Fitting a nanobody to subunit F of an archaeal A-type ATP synthase

A surface that mixes charged, polar and oily groups poses a double problem: a binder must cover the hydrophobic side chains while replacing the hydrogen bonds that the polar groups made with water. The site on subunit F of the archaeal A-type ATP synthase, built from strands, helices and loops, was such a surface.

The target sequence: MAGMEIVAIGDRDTVIGFKLAGVSSAFEVDDPESAKRILKDVFQMQNVGVVIITEKLADQIRAFIERLTESADLPILIEVPDKTGPKGGPDPIQALIKKAVGIEIKI

The starting nanobody: QVQLVEYGGGSVQAGGYLRLSCVASGSISSFNLMGWYRQAPGKERELVASILSGGGTSYADSVKGRFTISRDNAKNTVYLQMNSLKPEDTAVYYCAAAGPGSSEYDYWGQGTQVTVSS

Predicted structure:
């Protein structure tokens, strides 16, 4: 019985983490056009069951992902936070509150 | 540095078989994506088959069911088993690899000639 491969797509730190967790094919990409090319290729492959992509990349290609996953049952696409997301960037809740009220709040 | 070297090319009659191998100077386990391309005289280079580090595969429609790509990470080698060969399969066959952080094929072999006669 052939096993299904898991593929990961994300930034360098995310890729290192997935490799350590046992994902064999992990693509380091930071730009949406490279992510689209990999996704096109991987979704046409045999024996790929899951594709993991960082939320940062997925958000930049949302319409492409929706079209791609609408036409295929496999692989299943899973989005995860990257290392530079909630922990590595500005606090998104704090930034939203500041924008809405025009003042900085201390958390 | 990575070097890819193809072996196993040659001349066969239609209906025959050949097995190509591609030996890497570095560990191919660091390549997410490896593949075989071919180029016939006067034609554009085309992808024949590709394989992911974990065994996911893709084939050109013209070779599906006749060609099989496989890899042996311990031997730093990727293979192309070519069965039921046709004269249309005559081409120079190239091994290619994408680096661990690349979505594009950055490493190429020198090519090996495959000739299929009627």
């Amino acid at each position: 019985m052939a096993g299904m491969e898991i593929v990961a797509i994300g930034d360098r730190d995310t890729v290192i983490g997935f490799k350590l967790a046992g994902v064999s094919s992990a693509f380091e990409v930071d730009d949406p056009e490279s992510a689209k090319r990999i996704l096109k290729d991987v979704f046409q492959m045999q024996n790929v069951g899951v594709v993991i992509i960082t939320e940062k990349l997925a958000d930049q290609i949302r319409a492409f992902i929706e079209r791609l996953t609408e036409s295929a049952d496999l692989p299943i696409l899973i989005e995860v936070p990257d290392k530079t997301g909630p922990k590595g960037g500005p606090d998104p809740i704090q930034a939203l509150i500041k924008k809405a009220v025009g003042i900085e709040i201390k958390i | 540095q990575v070097q890819l070297v193809e072996y196993g090319g040659g001349s066969v009659q239609a209906g025959g078989y050949l097995r190509l191998s591609c030996v890497a100077s570095g560990s191919i386990s660091s390549f997410n994506l490896m593949g075989w391309y071919r180029q016939a005289p006067g034609k554009e280079r085309e992808l024949v088959a590709s394989i992911l580090s974990g065994g996911g595969t893709s084939y050109a429609d013209s070779v599906k069911g006749r060609f099989t790509i496989s890899r042996d990470n311990a031997k730093n080698t990727v293979y192309l088993q070519m069965n039921s060969l046709k004269p249309e399969d005559t081409a120079v066959y190239y091994c290619a690899a994408a680096g661990p952080g690349s979505s594009e094929y950055d490493y190429w072999g020198q090519g090996t000639q495959v000739t299929v006669s009627s």

Every effect reported here rested on a computer model's assessment of the interface, so structures and outcomes alike were computed rather than measured. Residues are numbered sequentially along each chain, without an antibody numbering scheme. All swaps were made in the binder, each time on the best design so far, called the parent sequence.

1. The first design changed serine 50 to arginine and glycine 54 to tyrosine in the binding loop CDR2, and serine 103 to aspartate in CDR3. Ser50 had grazed target Met45, the Gly54 backbone had hydrogen-bonded to target Glu5 and Ser25, and Ser103 had rested on target Ile38. I'd call this a heavy loser for predicted binding. No reliable complex emerged, so contacts could not identify the cause.

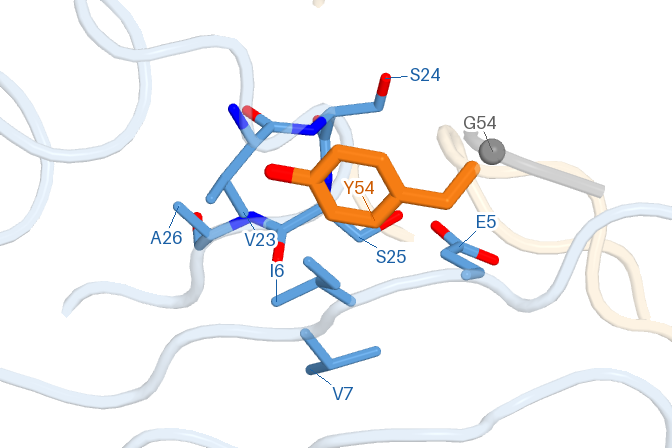
Glycine 54 to tyrosine, overlaid on the parent's pose near target Glu5 and Ser25, with the old side chain gray, the new one orange and target residues blue. Throughout, dashed lines are the polar contacts of just the one model drawn; the text follows the consensus of the predictions, so the two can differ.

2. In CDR1, the swap of leucine 33 to phenylalanine replaced a residue that only brushed target Met45. According to the prediction, this variant bound better than the parent sequence, and it was carried forward. Phe33 lay against target Phe27, Asp41, Val42 and Met45, while binder Ser53 gained contact with target Ser25. The larger ring probably reached a mostly hydrophobic patch that leucine, in this pose, left uncovered.

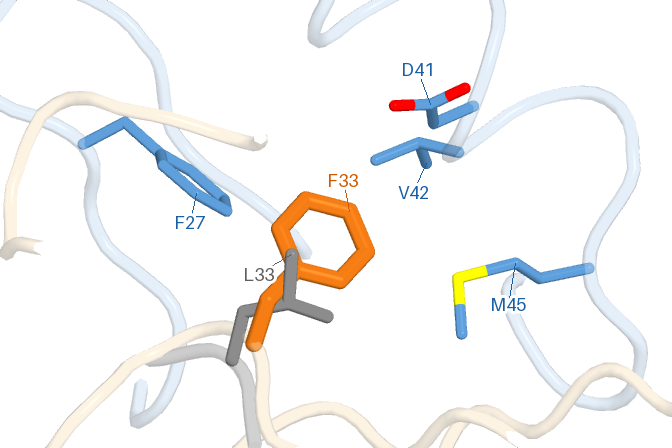
Leucine 33 to phenylalanine, with target Phe27, Asp41, Val42 and Met45.

3. This design changed threonine 57 to isoleucine and tyrosine 59 to phenylalanine in CDR2, and glutamate 104 to aspartate in CDR3. Thr57 had shared a backbone hydrogen bond with target Gln46, Tyr59 had lacked a steady partner, and binder Glu104 had formed a salt bridge with target Arg37. The swaps enhanced predicted affinity, and all three were kept. The hydrogen bond and salt bridge survived, and Phe59 just reached Gln46. Such similar contacts did not explain the gain.

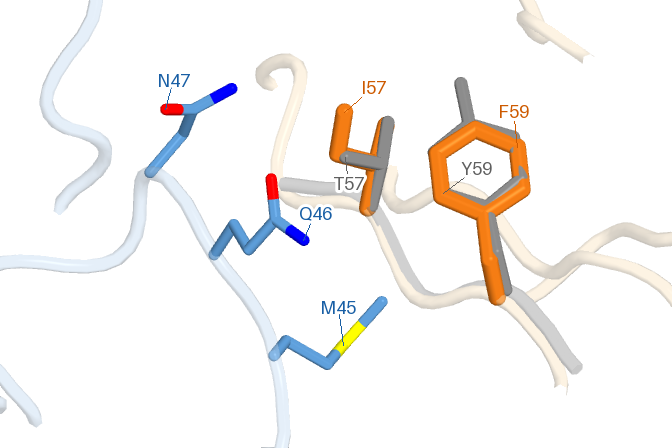
Threonine 57 to isoleucine and tyrosine 59 to phenylalanine, with target Met45, Gln46 and Asn47.

4. Three CDR2 swaps came together: leucine 52 to phenylalanine, glycine 54 to tyrosine and glycine 56 to serine. Leu52 had lain against target Glu5, Phe27 and Met45, and both glycine backbones had bonded to Glu5. I'd call the set a loser for modelled binding, by a wide margin. The model could not place the binder with confidence, perhaps because the added bulk crowded a closely fitted loop.

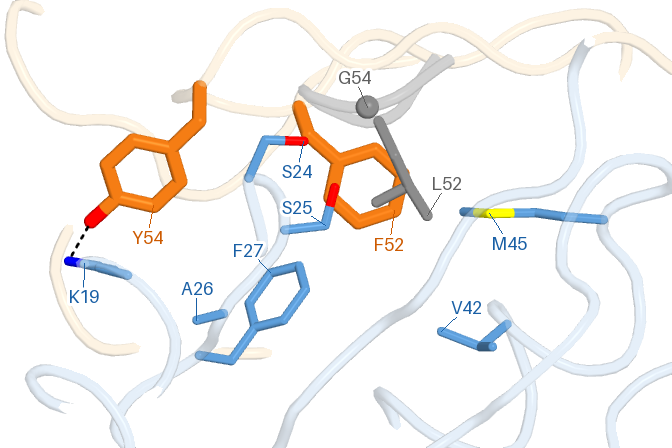
Leucine 52 to phenylalanine and glycine 54 to tyrosine, with target Ser25, Phe27 and Met45.

5. Next came asparagine 32 to tryptophan in CDR1, with serine 53 to threonine and isoleucine 57 to leucine in CDR2. Asn32 had touched target Ser25 and Phe27 and bonded to the Ala26 backbone; Ser53 had met target Ser24 and Ser25, and Ile57 target Gln46. The variant was predicted to bind far worse than the parent sequence. Its placement was uncertain, though tryptophan may have been too large for asparagine's polar niche.

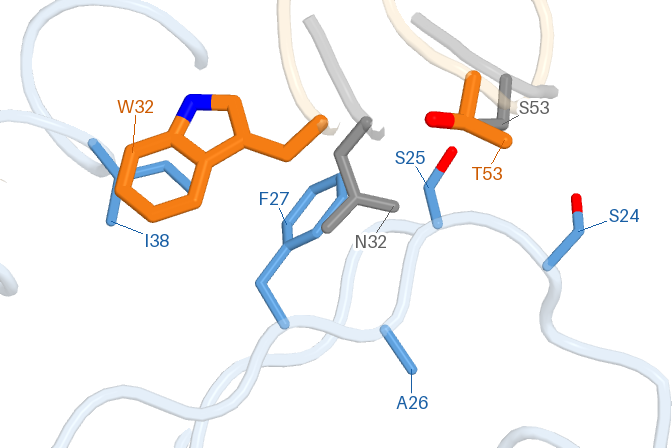
Asparagine 32 to tryptophan and serine 53 to threonine, with target Ser24, Ser25, Ala26 and Phe27.

6. In CDR3, glycine 101 to leucine added a side chain where the binder had skimmed target Phe27, Glu28, Val29, Ser34 and Ile38. The swap reduced predicted affinity and was set aside. Leu101 reached target Arg12, Ile16 and Ala26 and paired backbones with Glu28. However, binder Asn32 lost its packing against target Ser25 and Phe27, and binder Phe33 left target Asp41. In this background, the rearrangement apparently cost more than it returned.

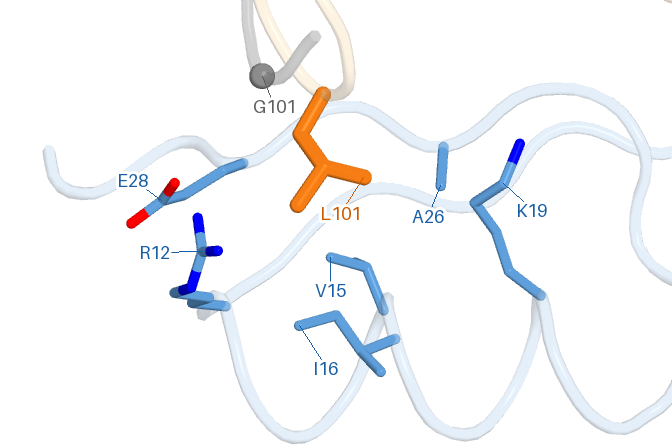
Glycine 101 to leucine near target Arg12, Ile16, Ala26 and Glu28, with the old binder overlaid on the new pose.

7. This design combined phenylalanine 33 to leucine, serine 53 to proline and glycine 101 to leucine. Phe33 had covered target Phe27, Asp41 and Met45, Ser53 had touched target Ser24 and bonded to Ser25, and Gly101 had made only glancing contacts. I'd call the combination a winner for predicted binding, and it became the parent sequence. Leu33 met target Phe27, and Pro53 target Ser25. Leu101 nestled among target Arg12, Val15, Ile16, Ala26 and Glu28, again pairing backbones with Glu28. Proline restricts a loop and leucine is smaller than phenylalanine, so either change might have eased the fit of Leu101.

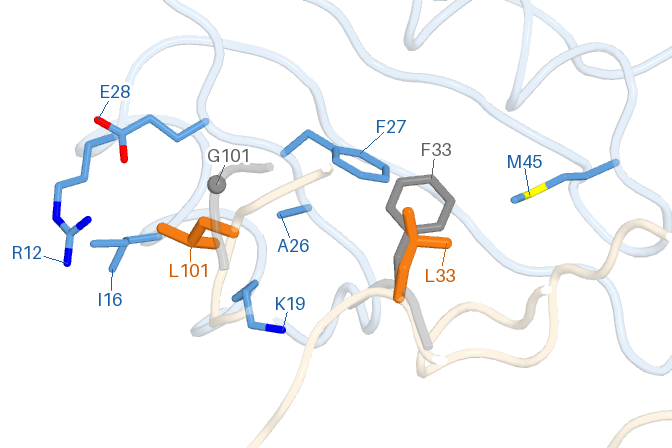
Glycine 101 to leucine and phenylalanine 33 to leucine near target Arg12, Ile16 and Phe27, with the old binder overlaid on the new pose.

8. Serine 58 to alanine removed a hydroxyl from a CDR2 residue in faint contact with target Met45. According to the prediction, the variant bound about as well as the parent sequence, which was retained. Ala58 made the same faint contact, suggesting that the hydroxyl contributed little.

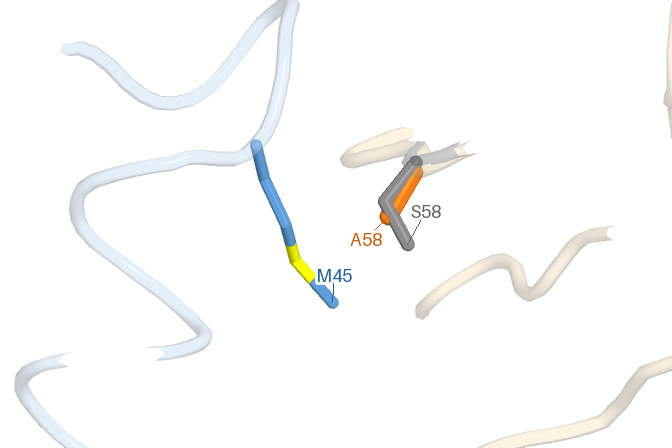
Serine 58 to alanine, with target Met45.

9. The next swaps were glycine 54 to arginine, glycine 56 to phenylalanine and leucine 101 to alanine. Both glycines had bonded to target Glu5, while Leu101 had leaned on the target helix bearing Val15 and Ile16. Together they sharply reduced predicted affinity. No dependable pose was found; crowding in CDR2 and lost hydrophobic contact in CDR3 were both plausible causes.

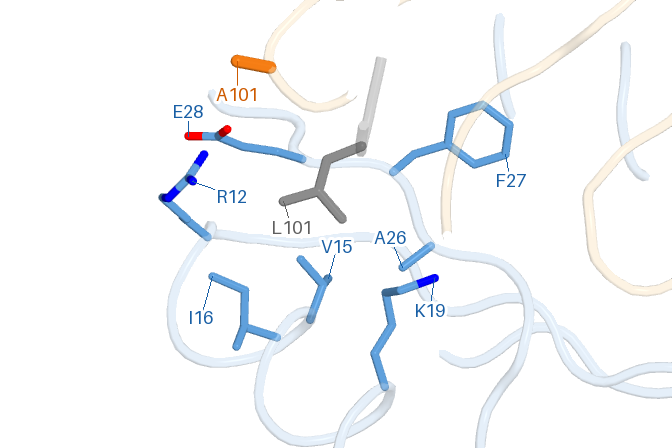
Leucine 101 to alanine, overlaid on the parent's pose near target Arg12, Val15 and Ile16.

10. This design changed asparagine 32 to leucine, leucine 33 to proline and, in CDR2, glycine 55 to leucine. Asn32 had bonded to target Ala26, Leu33 had touched target Phe27, and the Gly55 backbone had bonded to target Glu5 and Asn47. I'd call it a severe loser for computed binding. The model settled on no convincing arrangement. Leucine cannot supply asparagine's side-chain hydrogen bond, and the other swaps may have distorted their loops.

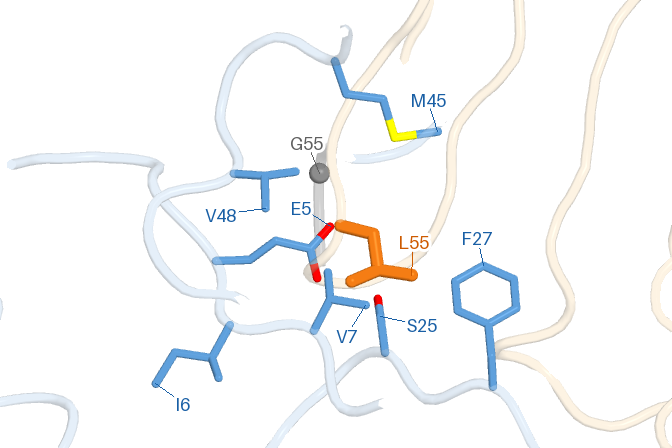
Glycine 55 to leucine, overlaid on the parent's pose near target Glu5, Met45 and Val48.

11. Glycine 54 to serine and phenylalanine 59 to tyrosine accompanied serine 102 to arginine in CDR3. Gly54 had bonded to target Glu5 and Ser25, while Phe59 and Ser102 had brushed target Gln46 and Phe27, respectively. The variant was predicted to bind far worse than the parent sequence. Ser54 bonded to Glu5 but no longer to Ser25, and binder Ile57 lost its packing against Gln46, although binder Asp104 regained the salt bridge to target Arg37. Tyr59 and Arg102 stayed peripheral, making position 54 the likeliest, though unproven, cause.

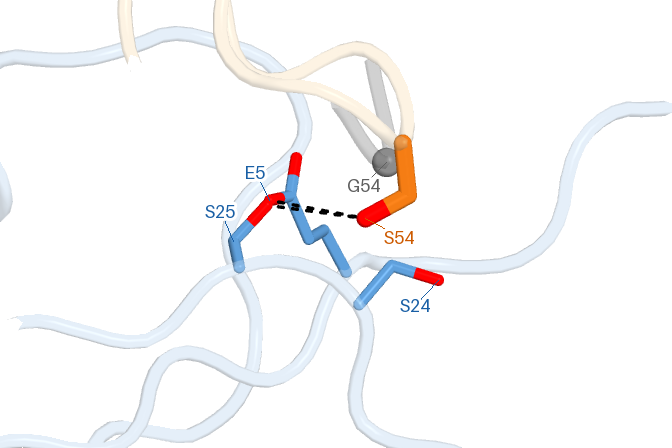
Glycine 54 to serine, with target Glu5, Ser24 and Ser25.

12. Leucine 33 to tyrosine replaced a side chain resting on target Phe27. The swap was neutral with respect to predicted affinity, so leucine stayed. Tyr33 touched target Phe27 and Met45 and hydrogen-bonded to Asp41, and binder Ser103 bonded to target Arg37, but binder Pro53 lost contact with target Ser25. Gains and losses may have cancelled, with the value of a ring here depending on the surrounding sequence.

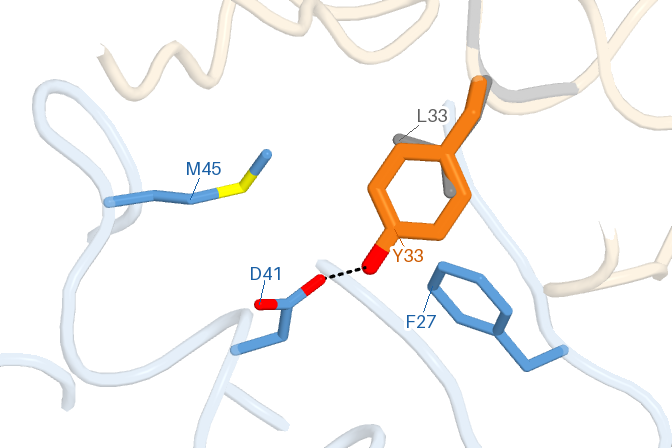
Leucine 33 to tyrosine, with target Phe27, Asp41 and Met45.

13. A single swap, glycine 54 to arginine, altered the residue whose backbone had bridged target Glu5 and Ser25. I'd call it a loser for predicted binding. Arg54 kept the Glu5 bond and formed a salt bridge with the target's Glu104, but the Ser25 bond disappeared. Binder Leu52 and Leu101 also lost packing against target Ser25 and Glu28, respectively. The new charge pair apparently could not repay the loss of glycine's close fit.

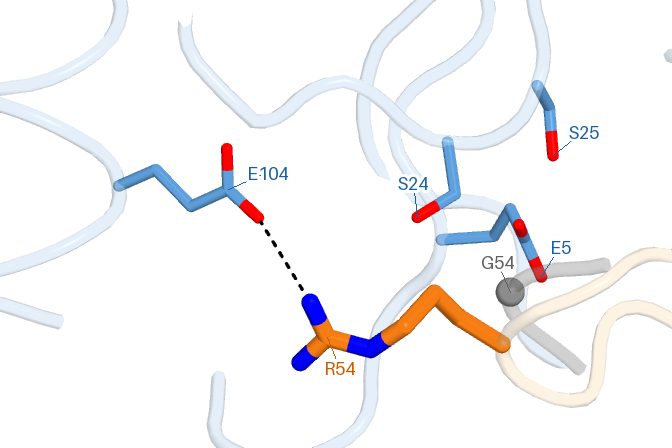
Glycine 54 to arginine, with target Glu5, Ser24, Ser25 and Glu104.

14. This design changed serine 50 to phenylalanine, proline 53 to threonine and glycine 54 to tryptophan. Ser50 had scarcely reached target Met45, Pro53 had sat against target Ser25, and Gly54 had bonded to target Glu5 and Ser25. According to the prediction, the variant bound much more weakly than the parent sequence. There was no trustworthy complex to inspect, but two new aromatic side chains may have overfilled CDR2.

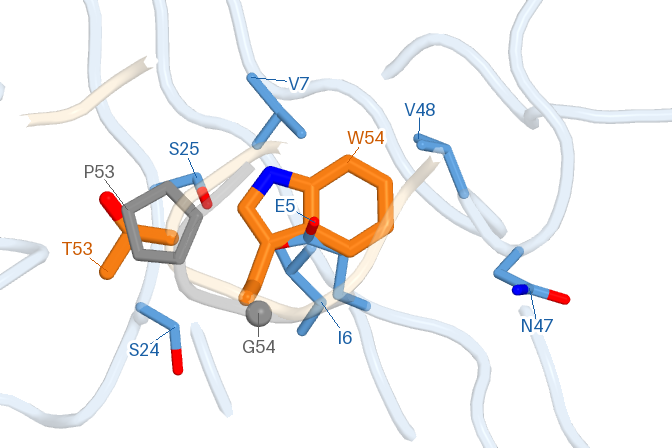
Glycine 54 to tryptophan and proline 53 to threonine, overlaid on the parent's pose near target Glu5, Ser24 and Ser25.

15. Asparagine 32 to proline, proline 53 to arginine and glycine 54 to serine were made together. The old residues had held target Ala26, Ser25 and Glu5 between them. The swaps greatly reduced expected affinity. The binder's position was left unresolved, possibly because several neighbouring contacts with the target's strands were disturbed at once.

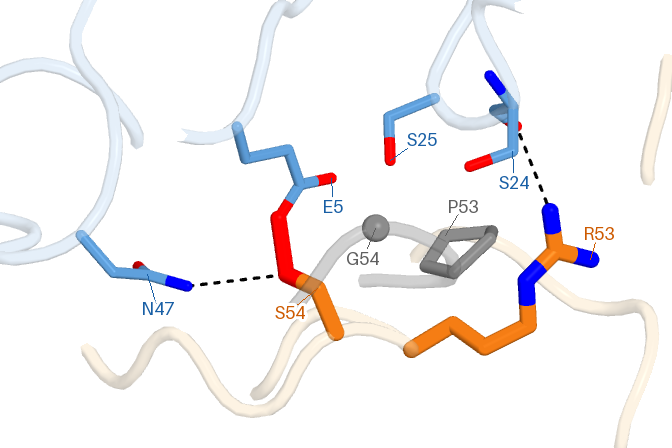
Glycine 54 to serine and proline 53 to arginine, with target Glu5, Ser24, Ser25 and Asn47.

16. The swaps here were leucine 52 to tryptophan, glycine 55 to serine and glycine 56 to leucine. Leu52 had contacted target Glu5, Ser25, Phe27 and Met45, and both glycines had bonded to Glu5. I'd call this design a heavy loser for modelled binding. Trp52 spread over a target patch including Val7, Phe27, Ile38 and Val42, Ser55 bonded to Glu5, and Leu56 reached target Met45 and Val48, among others. Yet backbone bonds vanished at binder positions 54, 56 and 57. The extra hydrophobic contact seemed a poor exchange for that network.

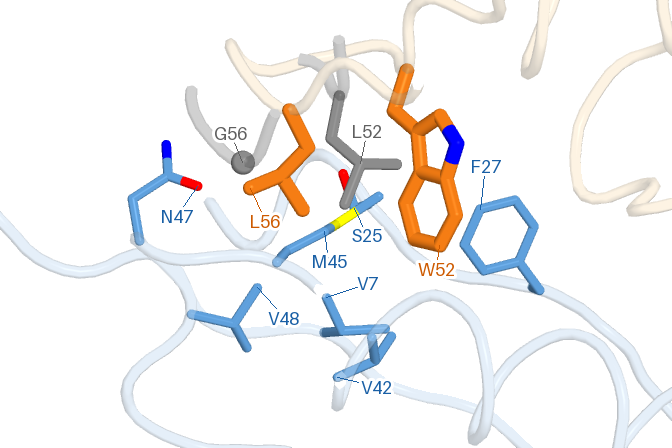
Leucine 52 to tryptophan and glycine 56 to leucine, with target Val7, Phe27, Val42, Met45 and Val48.

17. This design changed leucine 52 to arginine, glycine 56 to leucine and leucine 101 to glutamine. Leu52's partners had included target Phe27 and Met45, Gly56 had bonded to target Glu5, and Leu101 had covered target Val15 and Ile16. The variant was predicted to bind far worse than the parent sequence. No credible pose remained. Polar groups probably suited those oily patches poorly, though the loss of glycine could also have contributed.

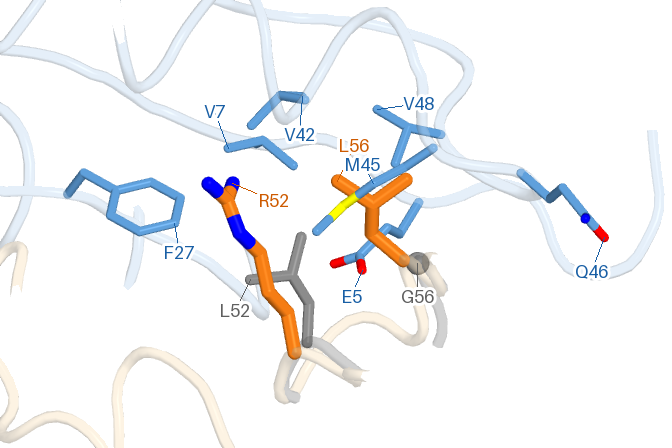
Leucine 52 to arginine and glycine 56 to leucine, overlaid on the parent's pose near target Glu5, Phe27 and Met45.

The best overall was design 7, which had a confidently modelled interface and was predicted to bind far better than the start. It carried serine 53 to proline, threonine 57 to isoleucine, tyrosine 59 to phenylalanine, glycine 101 to leucine and glutamate 104 to aspartate.

Its sequence: QVQLVEYGGGSVQAGGYLRLSCVASGSISSFNLMGWYRQAPGKERELVASILPGGGISFADSVKGRFTISRDNAKNTVYLQMNSLKPEDTAVYYCAAAGPLSSDYDYWGQGTQVTVSS

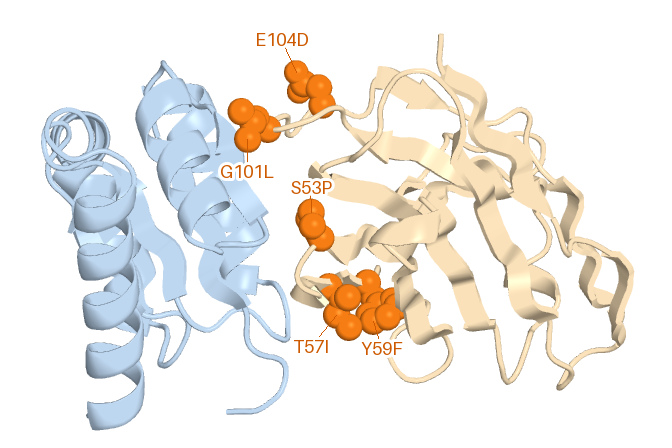
The whole final complex, with the target pale blue, the binder pale orange and side chains that differ from the start as orange spheres.

Above all, the predictions favored a CDR2 whose backbone lay close to the target. Binder Gly54, Gly55 and Gly56 bonded to target Glu5, with further bonds to Ser25 and Asn47, and the backbone at binder position 57 paired with target Gln46. Every design that replaced one of these glycines fared worse, although only position 54 was tested alone.

Around that network, the favored binder had a small polar Asn32 for the backbone of target Ala26, and moderately sized hydrophobic residues: Leu52 for target Phe27 and Met45, Pro53 for target Ser25, and Leu101 for target Val15 and Ile16. Leu101 was favored only when introduced with Leu33 and Pro53. Binder position 33 accepted leucine or an aromatic ring, depending on context, and position 58 took serine or alanine equally. The predictions argued against bulk in the glycine loop, and against any new packing or salt bridge bought at the expense of its backbone hydrogen bonds.